Side-chain swaps in a minibinder against a Psychroserpens DUF4174 protein

The target is a DUF4174 domain-containing protein from Psychroserpens, possibly a single domain of the full protein.

Target sequence: MKLHNILLCSLITFLSFQMNAQDLLKHQWKDRVLLIATNNTNTPKFQNQLKTLQNQEKNLKYRKLIIYQITPSYYSQRVSEENKWTKRPELYQKMKTNDNTFEVILIGLDGGEKLRQNELLTTNKLFAIIDGMPMRRAETGNKN

The binder is a 65-residue minibinder that starts from this sequence: QPVSEEFYRAVLRAARELLRELRERNPERARALERRLREVEGDRRRVAEVVREYGSFVFPFDLFA

Modelled complex:
Amino acid sequence: MKLHNILLCSLITFLSFQMNAQDLLKHQWKDRVLLIATNNTNTPKFQNQLKTLQNQEKNLKYRKLIIYQITPSYYSQRVSEENKWTKRPELYQKMKTNDNTFEVILIGLDGGEKLRQNELLTTNKLFAIIDGMPMRRAETGNKN
Amino acid sequence: QPVSEEFYRAVLRAARELLRELRERNPERARALERRLREVEGDRRRVAEVVREYGSFVFPFDLFA
């Protein structure tokens, strides 16, 4: 293989990796992210997860929590109104690590994974995890 | 700036709490944190990263933020 072809392939790989990470990097130190991953949006568990979040807009916004629905081919950042499905298979490929039909993944302000489970995530558990974070307590002033 | 003023102020409050905990548990690490914060003063992202790093000595690494 010619040397310039090796260098060009390395550059293309590097740029592709950066582009695949860009969708979530915009949230670092701005938002927490909850990814709701499914390979079938018609399943009861996925639909019930969405229903548990639809009445929680103020509580989610208070915690700076952004919701993503992700499927093998598409994602949407909206859950309470009209979904706008964007073709981006890389997001599911990167974030979903097993063959389960359903997974939720919590990403903290620092971009780190804080929770991954295949069961429906209750709002009690979700908010308890976030509200227990030292950074979250500092955000609210901790009753000074 | 990638770190908002609101979150930067929260980072600074978290740093003060962390220093109080570290001074009790491991004074050498508390002094190291103070030195690191002076080294990165003026860079909000680096300050947040330093506070997160030292938070791992008090909290599980993945639960700070």

The target site combines hydrophobic residues, including Trp29, Leu109, Pro134, Met135 and Ala138, with charged ones such as Asp110, Lys114 and Glu139. The binder faces it with its first and third helices and its C-terminal loop. Every structure and outcome here is a computational prediction, and no binding has been measured. Swaps always refer to binder residues, and each design is compared with the baseline, the best design up to that point.

The first design combines Ala10Thr in helix 1 with Arg52Gln in helix 3, and predicted affinity rises sharply. Thr10 keeps alanine's contacts with target Ala138 and Glu139 but leaves Met135. Gln52 trades a salt bridge to target Asp110 for a hydrogen bond, touches Trp29 and removes a positive charge near target Lys114. Either swap could account for the gain, and both enter the baseline.

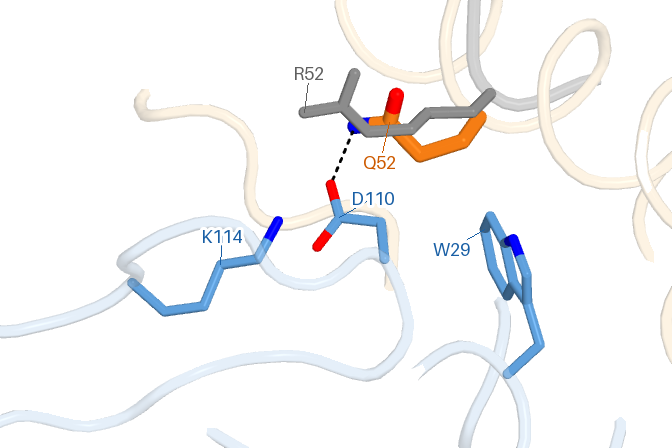
Arg52Gln beside target Trp29, Asp110 and Lys114, with the old side chain gray, the new one orange and target residues blue. The close-ups each come from a single predicted structure, whose polar contacts are dashed; the text follows the consensus of the predictions, so the two can differ.

Asp62Glu with Leu63Phe, both in the C-terminal loop, is predicted to impair binding. Phe63 reaches beyond leucine's partner, target Lys114, to Ile129 and Met133, but Glu62 loses the backbone hydrogen bond that Asp62 makes to Lys114. Wider hydrophobic contact may not make up for a loosened loop.

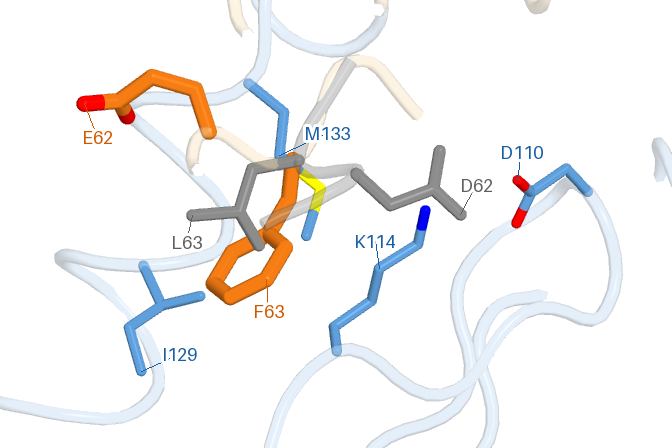
Leu63Phe and Asp62Glu with target Asp110, Lys114, Ile129 and Met133.

With Val11Tyr and Ala14Ser, the modelled interaction gets much weaker, and the binder has no reliable placement. In the baseline, Val11 rests against target Met135 and Ala14 grazes Met135 and Ala138. A bulky ring could crowd this nonpolar patch, and a serine hydroxyl may find no partner there.

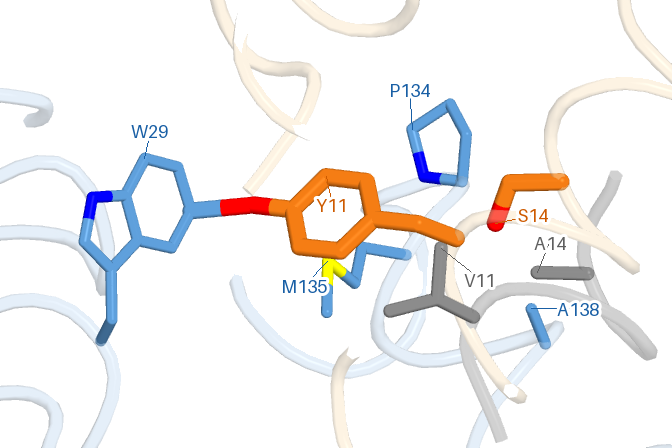
Val11Tyr and Ala14Ser near target Pro134, Met135 and Ala138.

The design carrying Glu49Ala and Asp62Glu is expected to be a far weaker binder. Its position on the target is uncertain, so only the old contacts are known: Glu49 brushes target Trp29, and the Asp62 backbone bonds to Lys114. This second setback involving Glu62 suggests, without proving, that aspartate's shorter side chain suits the loop.

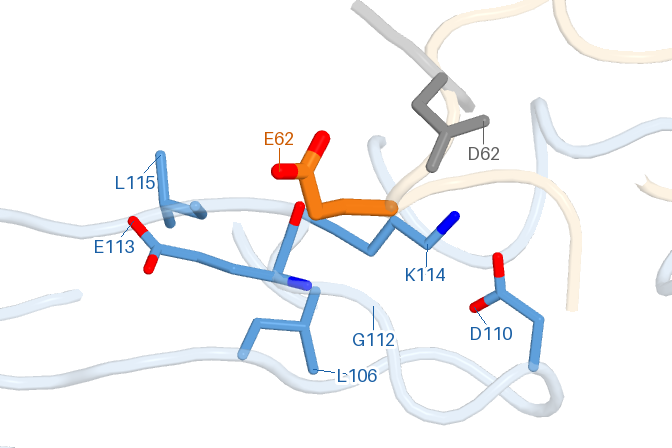
Asp62Glu near target Asp110, Glu113 and Lys114, with the variant laid onto the earlier design's pose.

For Ala48Leu with Ala65Val, predicted affinity is much lower, and no convincing complex forms. Ala48 lies against target Trp29, while Ala65 touches Met135 and forms a backbone hydrogen bond with Leu109. Leucine may be too large for the space beside the tryptophan, or valine's branching may hinder the terminal backbone.

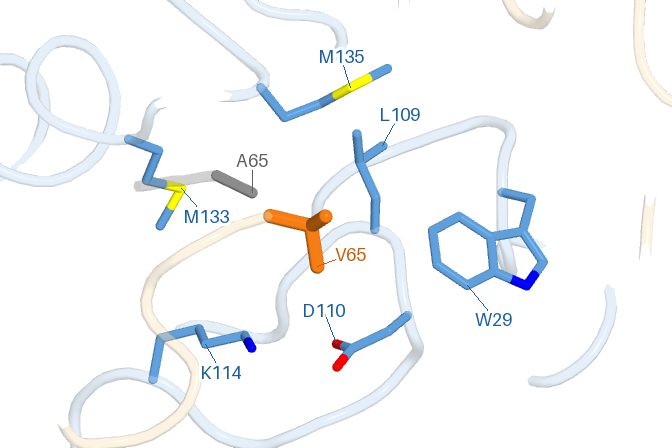
Ala65Val among target Trp29, Leu109, Asp110 and Met135.

Pairing Phe7Arg with Phe64Trp makes predicted affinity fall. Phe7 sits among target Trp29, Leu109 and Met135, whereas Arg7 turns to the backbone of Lys26 and Gln28, close to the like charge of Lys30. Trp64 keeps the contact with target Pro134 and the backbone bond to Met135, and adds contacts with Trp29 and Asp110. The binder shifts, however, plausibly because helix 1 loses a hydrophobic anchor.

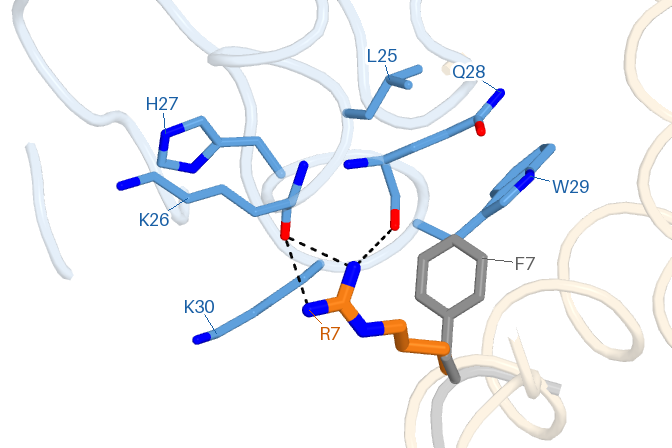
Phe7Arg with target Lys26, Gln28, Trp29 and Lys30, the old binder laid onto the new pose.

Thr10His alone is predicted to impair binding severely. Threonine fits against target Ala138 and Glu139, but with histidine the binding mode becomes uncertain. The likely reason is that an imidazole ring needs more room than this close approach of two helices allows.

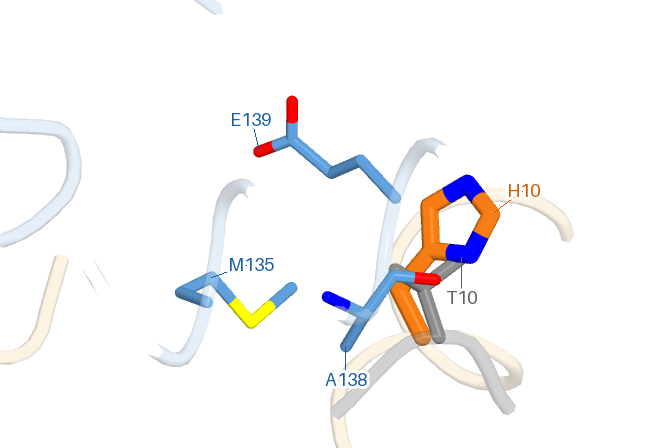
Thr10His facing target Met135, Ala138 and Glu139.

The single swap Ala65Tyr is predicted to improve binding. Tyrosine preserves the backbone hydrogen bond to target Leu109 and extends alanine's packing from Met135 to Trp29, Leu109 and Asp110. Binder Thr10 and Ala14 also settle against Met135, although Phe64 stops packing there. The ring appears to fill space between the target's hydrophobic residues, and Tyr65 joins the baseline.

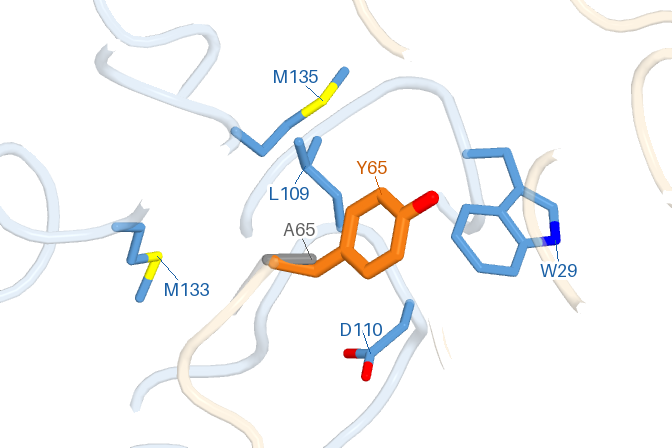
Ala65Tyr among target Trp29, Leu109, Asp110 and Met135.

When Leu63Arg accompanies Tyr65Ala, the modelled interaction gets weaker. Arg63 gives up leucine's packing on target Lys114 and only skims Met133 and Pro134, while Ala65 retains just the Met135 contact and the Leu109 backbone bond. Undoing the tyrosine could explain the result, leaving arginine's share unclear.

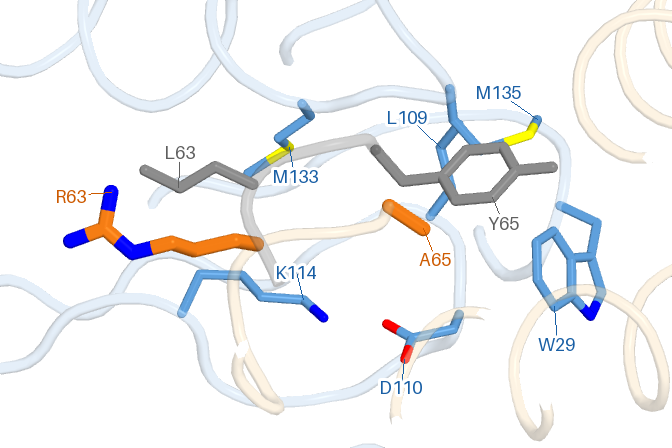
Tyr65Ala and Leu63Arg with target Trp29, Leu109, Lys114 and Met135.

Ala14Met with Tyr65Ala lowers predicted affinity greatly. Met14 extends from target Met135 to Pro134 and Ala138, yet binder Thr10 and Val11 come away from Met135, and Leu63 from Lys114. The longer side chain may wedge helix 1 off the surface, compounding the loss of the tyrosine's packing.

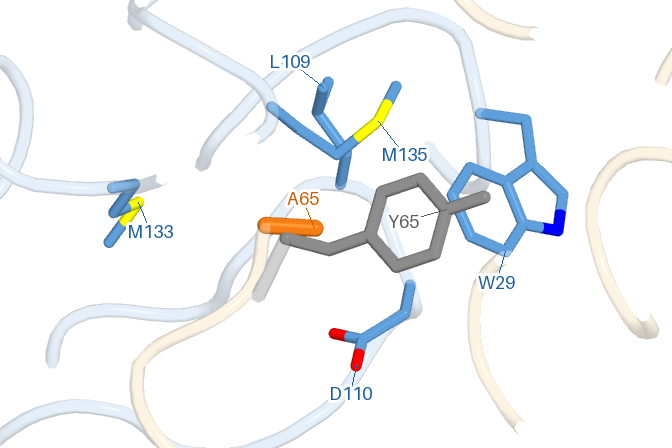
Tyr65Ala beside target Trp29, Leu109, Asp110 and Met135.

Arg13Glu together with Ala14Met is expected to give a much weaker binder. Arg13 hydrogen-bonds to target Asn142 and the backbone of Ala138, whereas Glu13, unable to donate such bonds, scarcely reaches Ala138. Met14 again spreads over the target while Val11 leaves Met135, consistent with crowding, though the charge reversal may matter as much.

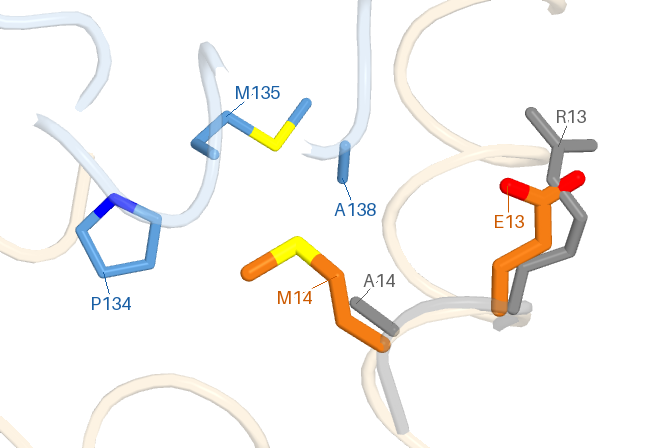
Ala14Met and Arg13Glu near target Pro134, Met135 and Ala138, the old binder laid onto the new pose.

With Gln1Asn and Tyr65Ala, predicted affinity is lower. Neither residue at position 1 holds a steady target contact here, so the change probably comes from position 65. Alanine still touches target Trp29 and Met135 but loses the ring's packing on Leu109 and Asp110.

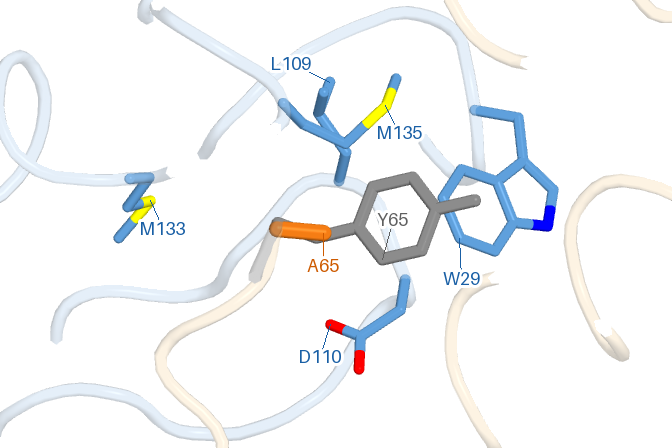
Tyr65Ala with target Trp29, Leu109, Asp110 and Met135, the old binder laid onto the new pose.

Introducing Phe7Gln and Thr10Ser makes the modelled interaction far weaker. Both positions abandon target Met135 as the binder moves: Gln7 bonds to the backbone of Gln28, and Ser10 to that of Trp29. Binder Arg45 and Ala48 also lose hold of Trp29. As with Arg7, new hydrogen bonds seem a poor substitute for buried nonpolar surface.

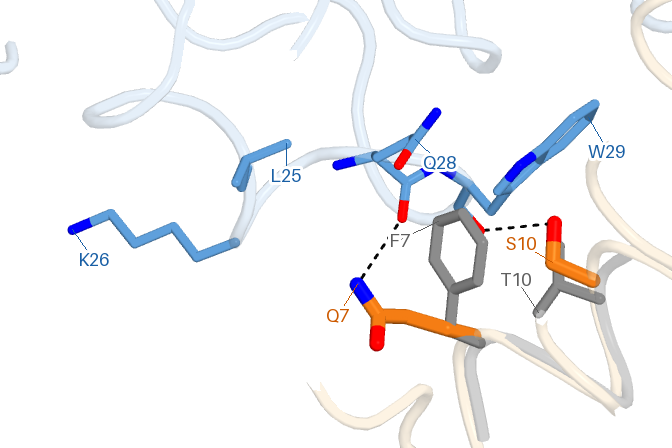
Phe7Gln and Thr10Ser near target Lys26, Gln28 and Trp29, the old binder laid onto the new pose.

Val11Ala and Leu63Glu send predicted affinity steeply down. Ala11 still touches target Met135, though with less side chain to bury. Glu63 loses the packing on target Lys114 and forms no lasting salt bridge in its place, which suggests that leucine's fit against the lysine matters more than opposite charge.

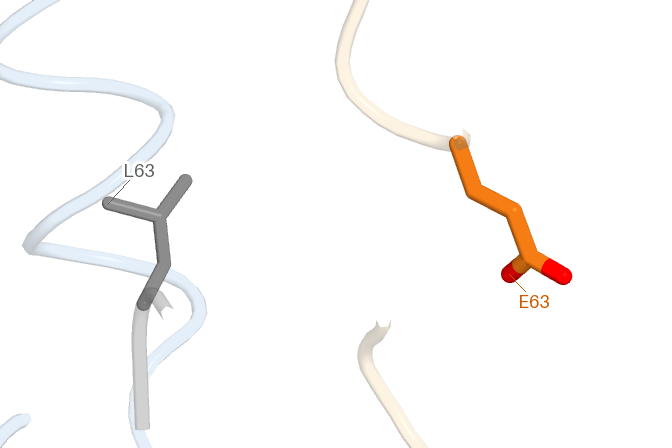
Leu63Glu, with the old binder laid onto the new pose and no target residue close enough to be drawn.

The combination of Gln52Gly and Leu63Glu is predicted to impair binding heavily. Glycine has no side chain to hold target Trp29 and Asp110, and instead bonds to Lys114 through its backbone, while Glu63 again finds no partner. In the shifted complex, binder Asp62 and Phe64 lose their backbone bonds to target Lys114 and Met135. A new salt bridge from binder Glu21 to target Arg137 apparently cannot compensate.

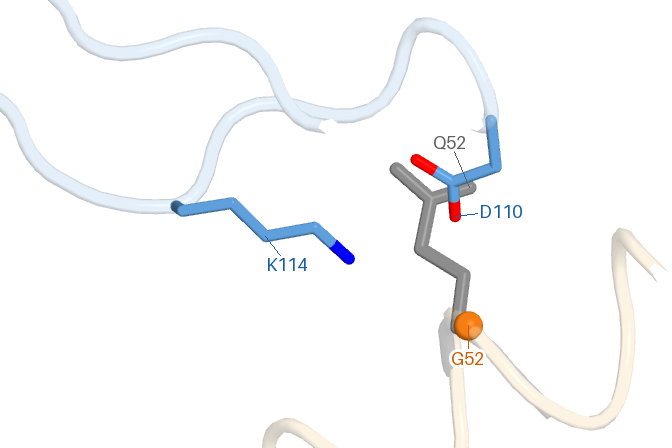
Gln52Gly beside target Asp110 and Lys114, the old binder laid onto the new pose.

Asp62Arg with Phe64Ala yields what is expected to be a far weaker binder, with no well-defined docking position. Alanine removes the ring that covers target Pro134, and arginine places a positive charge where the loop bonds to target Lys114. Either could unsettle the loop.

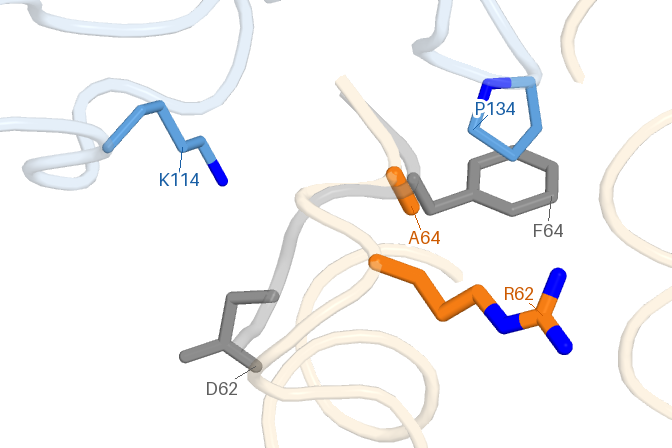
Phe64Ala and Asp62Arg near target Lys114 and Pro134.

With Gln52Arg and Phe59Ser, predicted affinity rises. Arg52 restores the salt bridge to target Asp110 while keeping the contact with Trp29, and binder Glu49 now packs against Trp29 too. Ser59 largely gives up phenylalanine's contact with target Pro134, so that ring seems dispensable. The salt bridge is a plausible benefit, but the first design improved while losing it, so arginine is not clearly preferable to glutamine. Both swaps are carried forward.

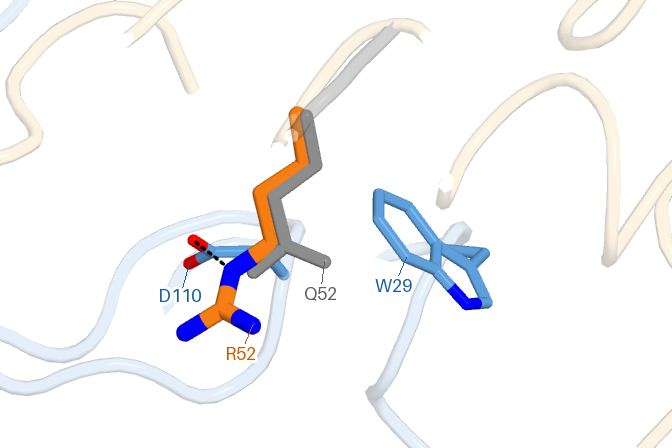
Gln52Arg beside target Trp29 and Asp110.

For Leu63Ala with Phe64Leu, the modelled interaction gets much weaker, and the binder cannot be placed with confidence. The swaps shrink the side chains that meet target Lys114 and Pro134, respectively. Reduced packing may leave the loop too loose to maintain its backbone bond to target Met135.

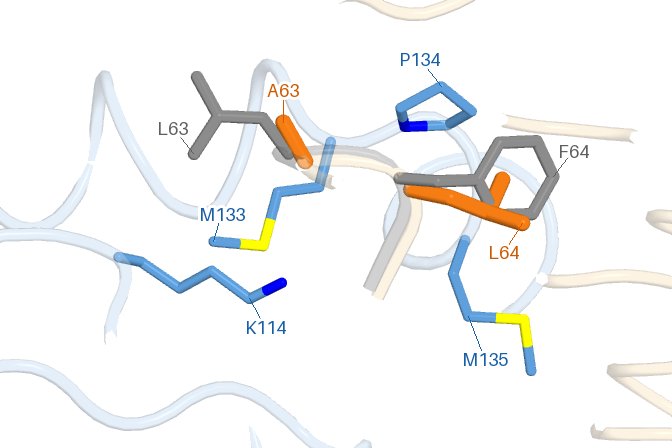
Phe64Leu and Leu63Ala with target Lys114, Met133, Pro134 and Met135.

Glu49Lys leaves predicted affinity essentially unchanged. Lysine lies against target Trp29 as glutamate does, although binder Arg45 loses its hydrogen bond to target Gln28. The contact seems to rely on the side chain's carbon stem, with little regard to charge. The baseline keeps Glu49.

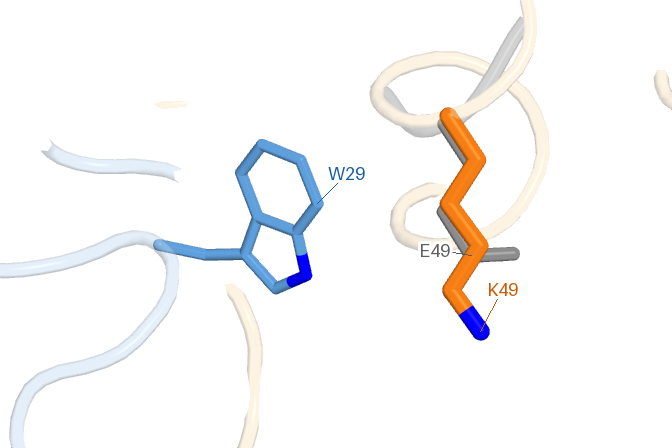
Glu49Lys against target Trp29.

The best design overall carries Ala10Thr, Phe59Ser and Ala65Tyr, with position 52 back at its original arginine. Its interface is modelled with confidence, and its predicted affinity is much higher than that of the starting design.

Final sequence: QPVSEEFYRTVLRAARELLRELRERNPERARALERRLREVEGDRRRVAEVVREYGSFVSPFDLFY

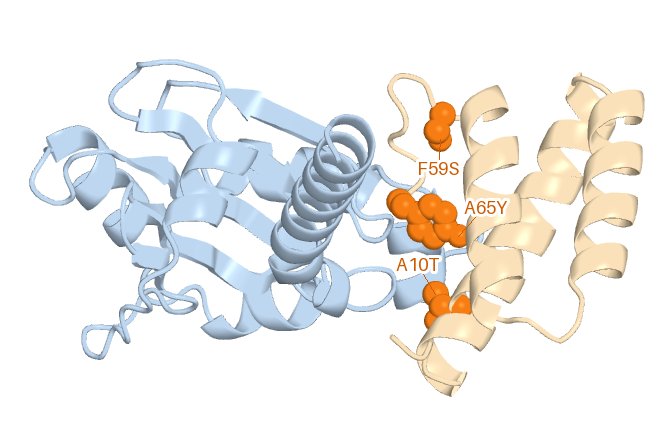
The whole final complex, with the target pale blue, the binder pale orange and side chains that differ from the start as orange spheres.

The predictions favor a binder that encloses target Trp29, Leu109 and Met135 with aromatic rings at positions 7 and 65, the tyrosine at 65 being the only gain isolated to a single swap. Along helix 1, they favor compact side chains, Thr10, Val11 and Ala14, against target Met135 and Ala138, with Arg13 donating a hydrogen bond to the Ala138 backbone. On helix 3, a small Ala48 fits beside target Trp29, position 52 suits an arginine or glutamine that can bond to Asp110, and position 49 accepts either charge. In the C-terminal loop, the favored Asp62, Leu63 and Phe64 meet target Lys114 and Pro134, while the loop's backbone bonds to Lys114, Met135 and Leu109.

The predictions argue against bulk at positions 10, 11, 14 and 48, polar replacements for Phe7, glycine at 52, charge at 63, and changes to Asp62 or Phe64. Apart from histidine at 10, these warnings come from paired swaps and are less certain for any one residue.